User: The target is a MarR family winged helix-turn-helix transcriptional regulator from Actinomycetes.
Target sequence: MTQLHVMRARQLFRDLGLHPGHELLMMYLWDTGPRRQSDLAAAFDTDSASMTRTVQRLERAGFVRRRPDPSDGRATLVETTPAGMALRGQVEKLWADLEDVTTGDMTQDERRVLLHGLERVEDNLAARQRPDPASAD
Starting binder sequence: SLVARLFEEFVGVYRDASRRLRDPGLSLREREEILEEAARRFERIVRRAEPEDLRRHEGRALTFMAVLREKSAEAARAGQ

Computed backbone of the complex, before any changes:
């Protein structure tokens, strides 16, 4: 369920024209609420200009909006829109559907073992991977 | 909430690993060690999830790992 879940979520974001890591930013805002753009940059270990570009892309896609921080007008708050919250439902449903099909009878401990095993397989494949069909777009 | 608190822990693990992976001088083995340690730290966080949130936190751990692997590959290419 592990690698397949990640691939499906990344495909969903890619179909919306979003870059890698946008999922993490959305997930963070979904669970923690509005955040200063500078705090997001620090949290995700990226510079101010790169975070600004990421937030602008998500804003143009309609998933976030920016507003001045009422406590410090020089700071910008980033928060999800209703469309951004609807995206949460799509991602969570995607994960639930895949788990039911692939691992629905597995215990939590078995899922954790599978998760670790798949990560080791991914590492082995990444070491030998050749870029191609997915990047032809 | 517990969900939000655990997510902050994921972010801490991610930030530490991401900063370490920026070093272009790391060998492939050193990069793998950083990624494996991050995976173990994420798994420890997932073990603390409530049953109804397990799927959510498993998805998070895997998404963070995918992004870290991409950062590691990008940094390795930049250091050639």
């Amino acid at each position: 369920m592990t690698q397949l879940h990640v691939m499906r979520a990344r495909q969903l974001f890619r179909d919306l024209g979003l870059h890698p890591g946008h999922e993490l930013l959305m997930m963070y805002l979904w669970d923690t609420g509005p955040r200063r753009q500078s705090d997001l940059a620090a949290a995700f270990d990226t510079d101010s200009a790169s975070m600004t570009r990421t937030v602008q892309r998500l804003e143009r896609a309609g998933f976030v909006r920016r507003r001045p921080d009422p406590s410090d007008g020089r700071a910008t708050l980033v928060e999800t829109t209703p469309a951004g919250m609807a995206l949460r439902g799509q991602v969570e449903k995607l994960w639930a559907d895949l788990e039911d099909v692939t691992t629905g009878d597995m215990t939590q401990d078995e899922r954790r073992v599978l998760l670790h095993g798949l990560e080791r397989v991914e590492d082995n494949l990444a070491a030998r991977q050749r870029p191609d069909p997915a990047s032809a777009d | 909430s517990l969900v939000a608190r655990l997510f902050e822990e994921f972010v801490g693990v991610y930030r530490d690993a991401s900063r370490r992976l920026r070093d272009p001088g790391l060998s492939l083995r050193e990069r793998e060690e950083i990624l494996e340690e991050a995976a173990r730290r994420f798994e420890r966080i997932v073990r603390r999830a409530e049953p109804e949130d397990l799927r959510r936190h498993e998805g998070r751990a895997l998404t963070f790992m995918a992004v870290l692997r991409e950062k590691s590959a990008e940094a390795a290419r930049a250091g050639q």
Every effect on binding discussed here comes from a structure prediction model's scoring of the interface, and the structures are modelled too; nothing has been measured. The first step is E8K + R15E + E58K. In helix 1 of the binder, E8 hydrogen-bonds to the target's Y28 and forms a salt bridge with its R35, while R15 sits loosely near A42, A43 and D45. In helix 3, E58 lies close to the target's E99, like charge near like. What happens?

Expert: Computed binding goes down sharply, and the starting design remains the best design so far. The model no longer settles on a trustworthy placement, so no new contacts can be read. A likely reason is charge: K8 would face R35, and E15 would sit near D45.

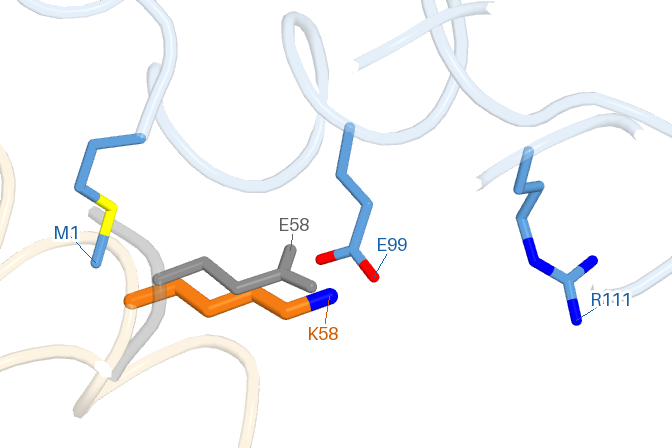
Close-up of E58K, with the old side chain in gray, the new one in orange and target residues M1, E99 and R111 in blue. These views use one predicted model apiece and draw its polar contacts as dashes; a bond that most other predictions lack is treated as absent in the text.

User: Next is V11I + E43Y + R69N. V11, in helix 1, packs against the target's Y28 and A43. E43, in helix 2, hydrogen-bonds to H116, and R69, in helix 3, hovers near E119 and D123. How does that step fare?

Expert: It is predicted to diminish binding, so none of the three is kept. The binder shifts: I11 now meets A43 and F44, Y43 rests on L115, and N69 lies loosely by Q3 and V6. T63 gains F13, but V3 loses D31, S18 loses its packing on D45, and L62 loses T2. Those losses may outweigh the gains, though no single substitution can be blamed.

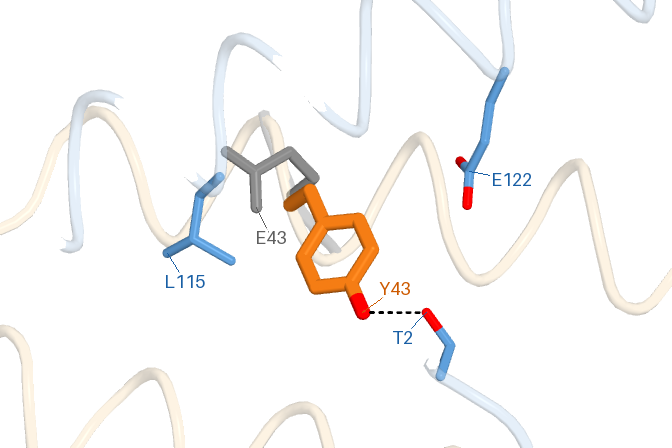
Close-up of E43Y, the old binder laid onto the new pose, with target residues T2, L115 and E122.

User: What about R47V + R69Y? R47, in helix 2, packs against the target's R112, and R69 is the loosely placed helix 3 residue from the last step.

Expert: Computed binding goes down here too, and both arginines stay. In a shifted pose, V47 packs on the target's L115 and H116, and Y69 on Q3 and V6. Y14 also reaches L24, R22 hydrogen-bonds to the backbone of D45, and the backbone of G59 hydrogen-bonds to W95. Against that, V3 loses D31 and L62 loses T2. These contacts don't clearly explain the decline.

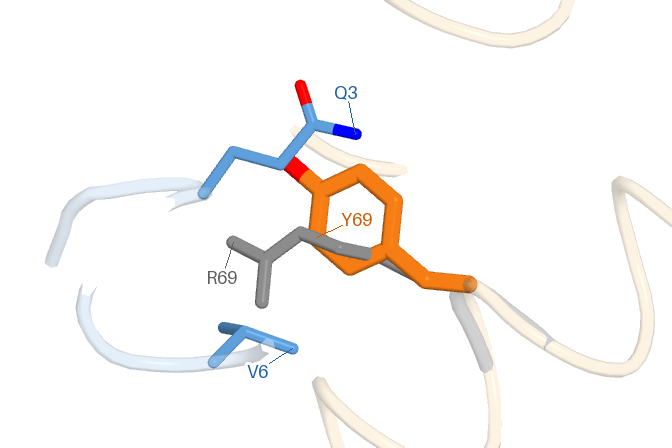
Close-up of R69Y, the old binder laid onto the new pose, with target residues Q3 and V6.

User: Now A4Q + K71H. A4, near the start of helix 1, lies lightly against the target's D31 and T32; K71, at the end of helix 3, is loosely near D45.

Expert: This step is predicted to diminish binding, and the best design so far is unchanged. Q4 does pack on D31 and hydrogen-bond to its backbone, while H71 only skims P20. V11 and R15 gain F44, and Y14 gains L24. However, V3 no longer packs on D31, and S18 loses its hydrogen bond to D45. Perhaps the new polar contact comes at the expense of others along helix 1.

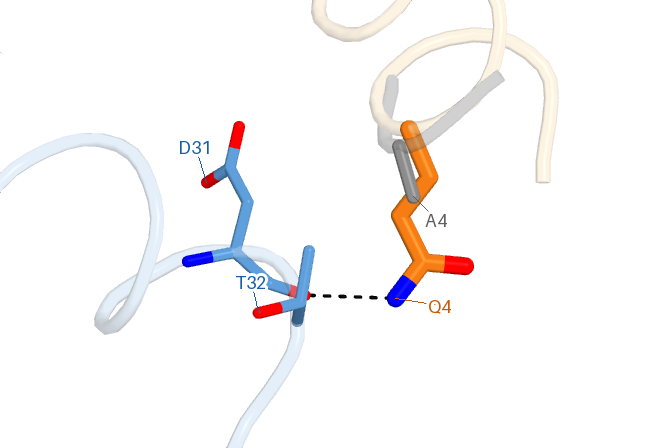
Close-up of A4Q, with target residues D31 and T32.

User: The following step is E8I + V67I. E8 still holds the target's Y28 and R35, and V67, in helix 3, packs on L24.

Expert: A large predicted loss of binding follows, and neither substitution is carried forward. The model finds no reliable pose, so the new side chains' contacts are unknown. Isoleucine has no charge to pair with R35, which may be part of the problem; V67I isn't tested separately.

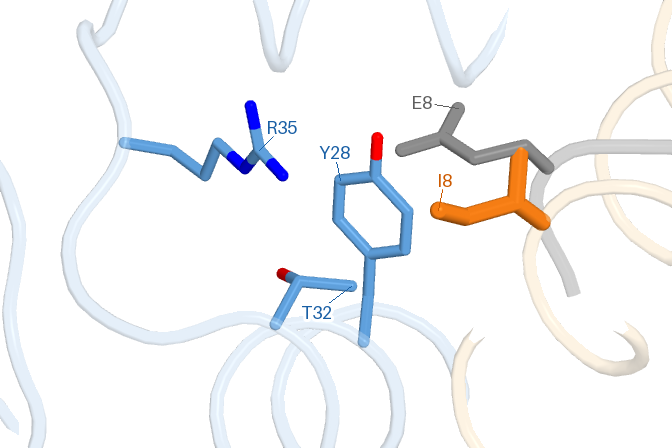
Close-up of E8I, with target residues Y28, T32 and R35.

User: Then F7M + T63S. F7, in helix 1, packs on the target's M27 and Y28, and T63, in helix 3, packs on L24.

Expert: The step is predicted to boost binding, so M7 and S63 become part of the best design so far. M7 touches M27, Y28, D31 and T32, and S63 packs on M27. With a shift in pose, A4 gains T32, V11 gains F44 and Y14 gains L24, while L62 gives up T2. Methionine's long, flexible, nonpolar side chain plausibly suits this surface, but T63S changed alongside it.

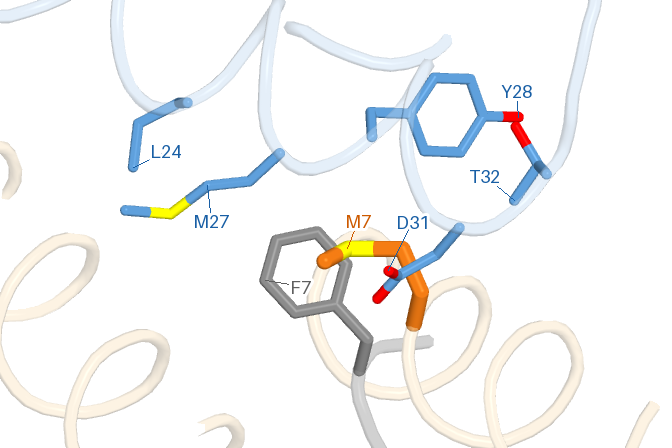
Close-up of F7M, with target residues L24, M27, Y28, D31 and T32.

User: On that new background, consider E8I + R22I. E8 has the same partners as before, and R22, toward the end of helix 1, makes a salt bridge with the target's D45.

Expert: Down goes computed binding, and E8 and R22 are retained. I8 only grazes Y28, T32 and R35, and I22 has no lasting contact with the target. R15 gains packing on D45, but S18 loses its hydrogen bond there. The likely reason is that isoleucine can replace neither salt bridge.

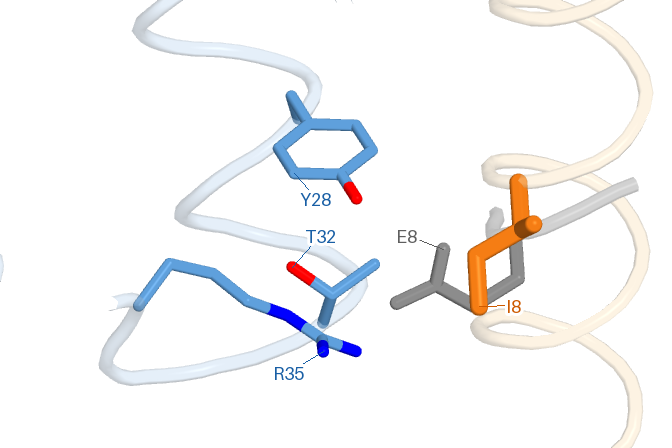
Close-up of E8I, with target residues Y28, T32 and R35.

User: And R22F + F64L? R22 pairs with the target's D45, and F64, in helix 3, packs on L24 and F44.

Expert: Binding is predicted to weaken greatly, so both original residues stay. F22 finds no stable partner, and L64 keeps L24 but not F44. The pose moves: V11 gains L24 and R15 gains F44 and D45, while A4 and M7 lose T32 and V11 loses A43. Phenylalanine can't replace arginine's charge opposite D45, which may contribute.

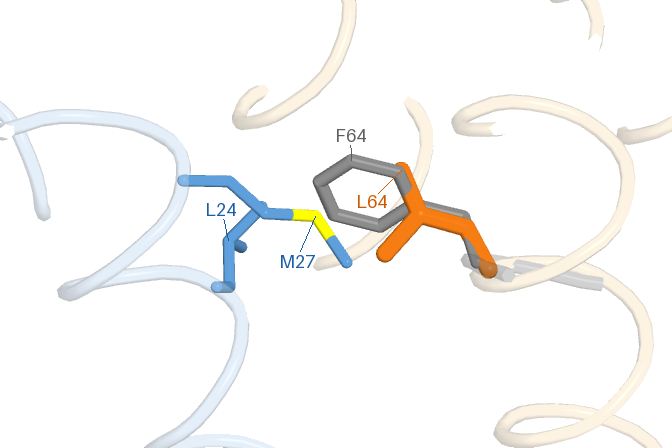
Close-up of F64L, the old binder laid onto the new pose, with target residues L24 and M27.

User: Next comes M7N + E32Y. M7 packs on the target's M27, Y28, D31 and T32; E32, in helix 2, packs on P133.

Expert: Computed binding falls steeply, and the best design so far stands. No dependable pose emerges, so there are no new contacts to compare. Asparagine is shorter and more polar than methionine, a plausible mismatch beside M27, although E32Y could also matter.

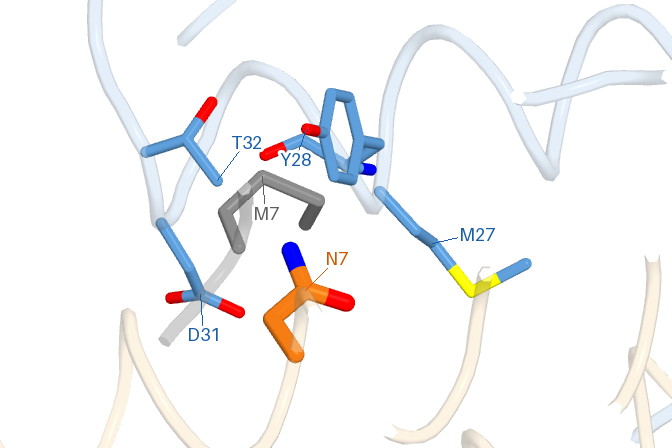
Close-up of M7N, with target residues M27, Y28, D31 and T32.

User: How about E8Y + E32I, replacing the residue that holds the target's Y28 and R35 and the one resting on P133?

Expert: The prediction is again a large loss of binding, and both glutamates remain. The binder adopts a different pose, in which neither Y8 nor I32 keeps a steady contact with the target. Tyrosine lacks the negative charge that paired with R35, a likely part of the cause.

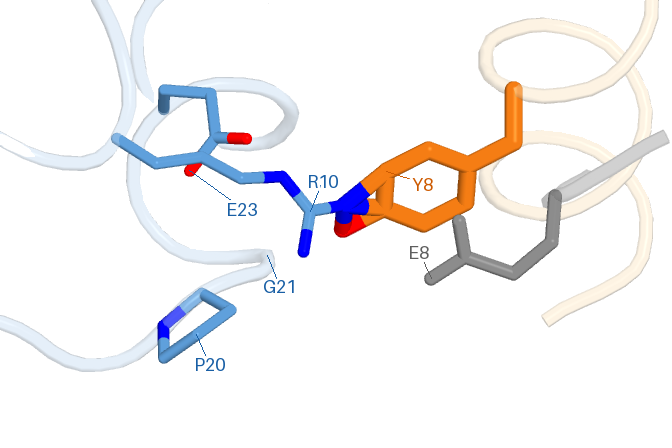
Close-up of E8Y, the old binder laid onto the new pose, with target residues R10, P20, G21 and E23.

User: The next step is F64W + M65Q + R69I, all in helix 3. F64 packs on the target's L24 and F44, M65 has no steady partner, and R69 lies loosely by Q3.

Expert: It is predicted to diminish binding severely, so none is adopted. W64 still packs on L24 and F44, while Q65 and I69 merely brush V6. R56 gains packing on E92, but A4 loses T32 and V11 loses F44. Those modest changes don't explain so large a drop.

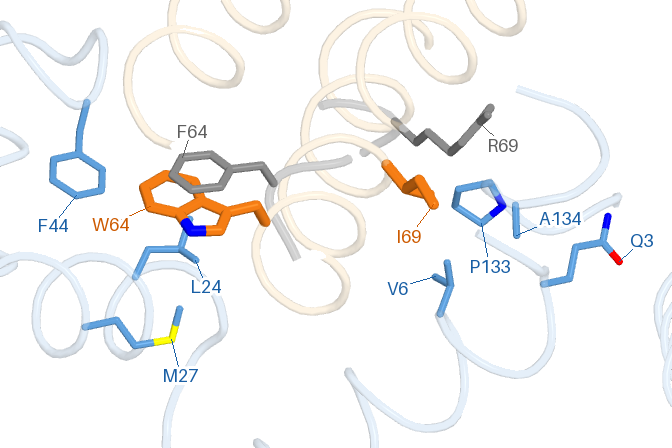
Close-up of F64W and R69I, with target residues Q3, V6, L24, M27, F44, P133 and A134.

User: Now M7L + S63P. M7 spans the target's M27, Y28, D31 and T32, and S63 packs on M27.

Expert: Computed binding drops a long way, leaving M7 and S63 in place. L7 reaches only Y28 and D31; P63 still packs on M27. L62 gains T2, and the backbone of R19 hydrogen-bonds to D45, but A4 loses T32 and R60 loses its salt bridge with D31. Proline tends to disrupt helices, so P63 may be disturbing helix 3.

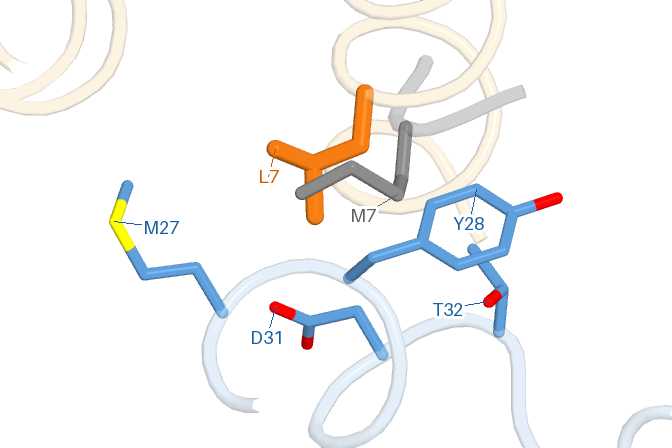
Close-up of M7L, with target residues M27, Y28, D31 and T32.

User: Then R22K + R60Y. R22 pairs with the target's D45. R60, in helix 3, packs on M27 and forms a salt bridge with D31, but also lies close to the like-charged R88.

Expert: Computed binding goes up, and K22 and Y60 join the best design so far. K22 keeps the salt bridge and adds a hydrogen bond to D45's backbone. Y60 packs on M27 and D31 and hydrogen-bonds to D31. Elsewhere, R55 gains W95 and L62 gains T2. Tyrosine may help by keeping hold of D31 without placing a positive charge near R88, though the two substitutions weren't separated.

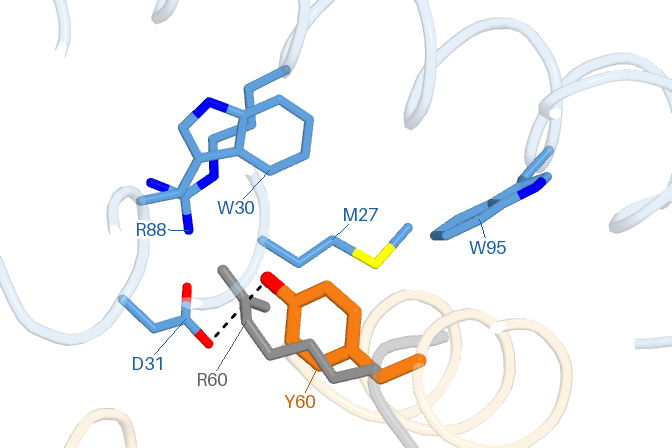
Close-up of R60Y, with target residues M27, W30, D31, R88 and W95.

User: What does V11G + F64L do? V11 now packs on the target's Y28, A43 and F44, and F64 on L24.

Expert: A steep fall in binding is predicted, and V11 and F64 stay. The model gives no pose firm enough to read. Glycine removes the nonpolar side chain that filled this spot, a probable contributor.

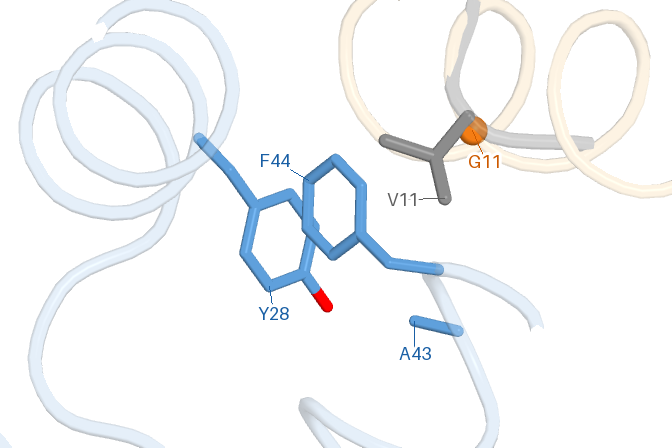
Close-up of V11G, the variant laid onto the earlier design's pose, with target residues Y28, A43 and F44.

User: Next, E58K + F64L. E58 now packs on the target's M1, and F64 on L24.

Expert: This one is predicted to diminish binding, and neither substitution is kept. After a shift, K58 packs on M106, makes a salt bridge with E110 and hydrogen-bonds to the backbone of D105. L64 stays on L24, but L62 loses M1. K58's new contacts look favorable, so they don't account for the decline.

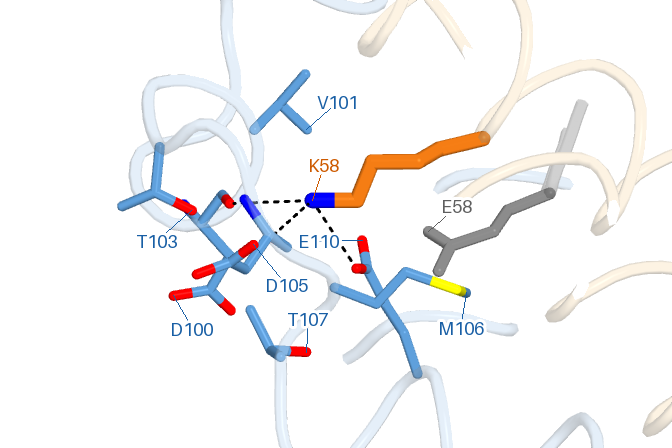
Close-up of E58K, with target residues D100, V101, T103, D105, M106, T107 and E110.

User: Consider V11L + R56Y. V11 keeps its three partners, while R56, in helix 3, forms a salt bridge with the target's E92 and lies close to R88.

Expert: Computed binding goes down by a large margin, so V11 and R56 remain. L11 touches the same Y28, A43 and F44, and Y56 packs on E92 without the salt bridge. A4 and M7 lose T32, and R55 loses W95. The larger leucine may push helix 1 slightly away, but that is only an inference.

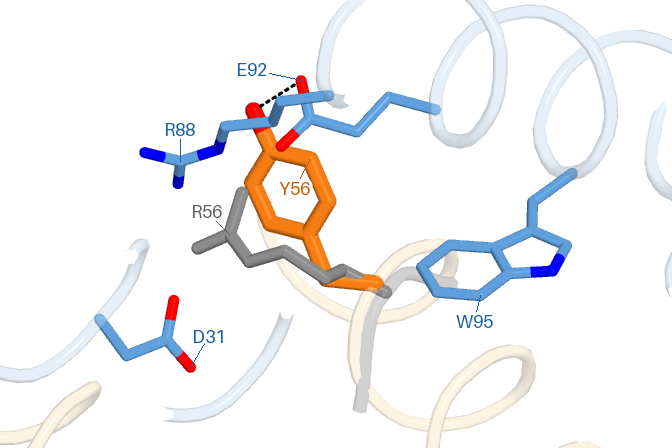
Close-up of R56Y, with target residues D31, R88, E92 and W95.

User: And L28F + R56N? L28, in helix 2, has no steady contact with the target; R56 is as just described.

Expert: Predicted binding is about the same, so the best design so far is left as it was. F28 still has no steady contact. N56 hydrogen-bonds to E92 and packs on E92 and W95, while L62 loses M1. The asparagine gives up a salt bridge but also a like charge near R88, which might balance out.

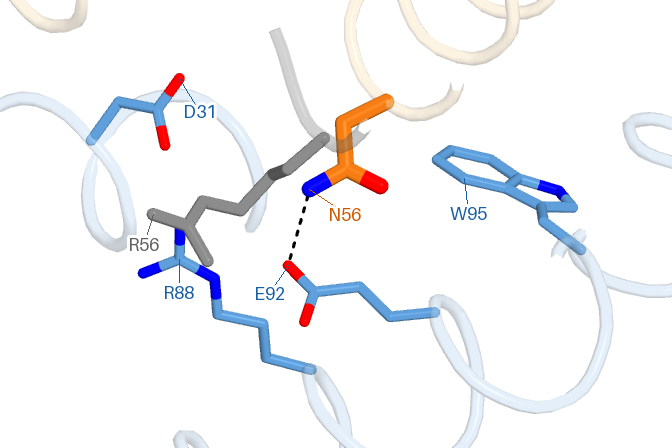
Close-up of R56N, with target residues D31, R88, E92 and W95.

User: Next is R55V + G59V + V67T, all in helix 3. R55 packs on the target's M1, W95 and A96 and pairs with E99; G59 lies lightly by M1 and W95; V67 packs on L24.

Expert: The trio is predicted to boost binding, and all three are carried forward. V55 keeps W95, V59 packs on F13, V91 and W95, and T67 adds a hydrogen bond to R10 while staying on L24. E43 hydrogen-bonds to M1's backbone, R56 gains a salt bridge with D31, and Y60 reaches W30; L62 loses T2. The extra nonpolar surface of V59 plausibly helps, but the three weren't tested apart.

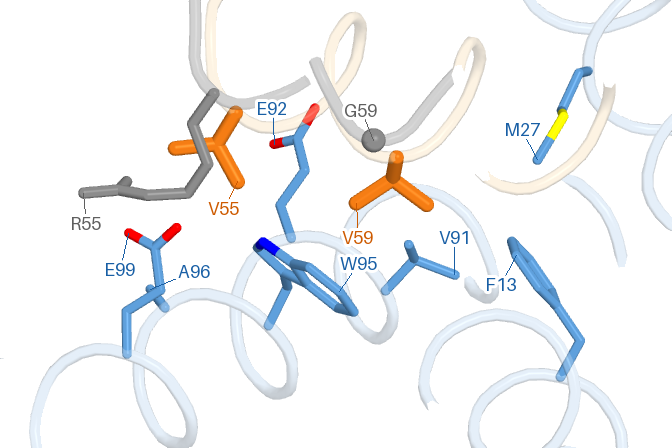
Close-up of R55V and G59V, with target residues F13, M27, V91, E92, W95, A96 and E99.

User: Which design is the overall best?

Expert: The one from that last step, which differs from the start by F7M, R22K, R55V, G59V, R60Y, T63S and V67T. Its computed binding is far better than the starting design's.
Final binder sequence: SLVARLMEEFVGVYRDASRRLKDPGLSLREREEILEEAARRFERIVRRAEPEDLVRHEVYALSFMATLREKSAEAARAGQ

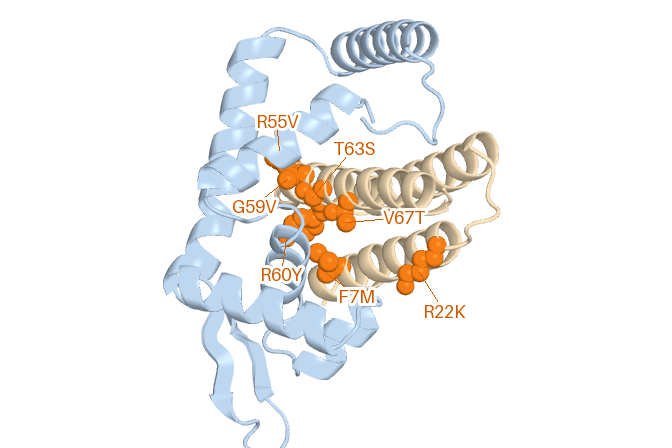
The whole final complex, target in pale blue and binder in pale orange, with side chains that differ from the start as orange spheres.

User: So what does this target want from a binder?

Expert: The predictions favor two helices working together. On helix 1, position 8 should stay glutamate, facing Y28 and R35: lysine, isoleucine and tyrosine all came with losses. Position 7 favors methionine over asparagine or leucine, and position 11 favors valine over glycine, isoleucine or leucine. Position 22 wants a positive charge for D45; isoleucine and phenylalanine both fared poorly.

On helix 3, the best design has small nonpolar residues at 55 and 59 around W95, tyrosine at 60 by D31, serine at 63 and threonine at 67 near R10. Phenylalanine at 64 is worth keeping, since every step with leucine or tryptophan there lost. Position 56 looks more tolerant: asparagine came out even, while tyrosine came with a loss.

What to avoid is removing or reversing the charges that face R35 and D45, putting a polar side chain at position 7, or placing proline within helix 3. Because substitutions were always made together, each of these lessons is a lead rather than an isolated effect.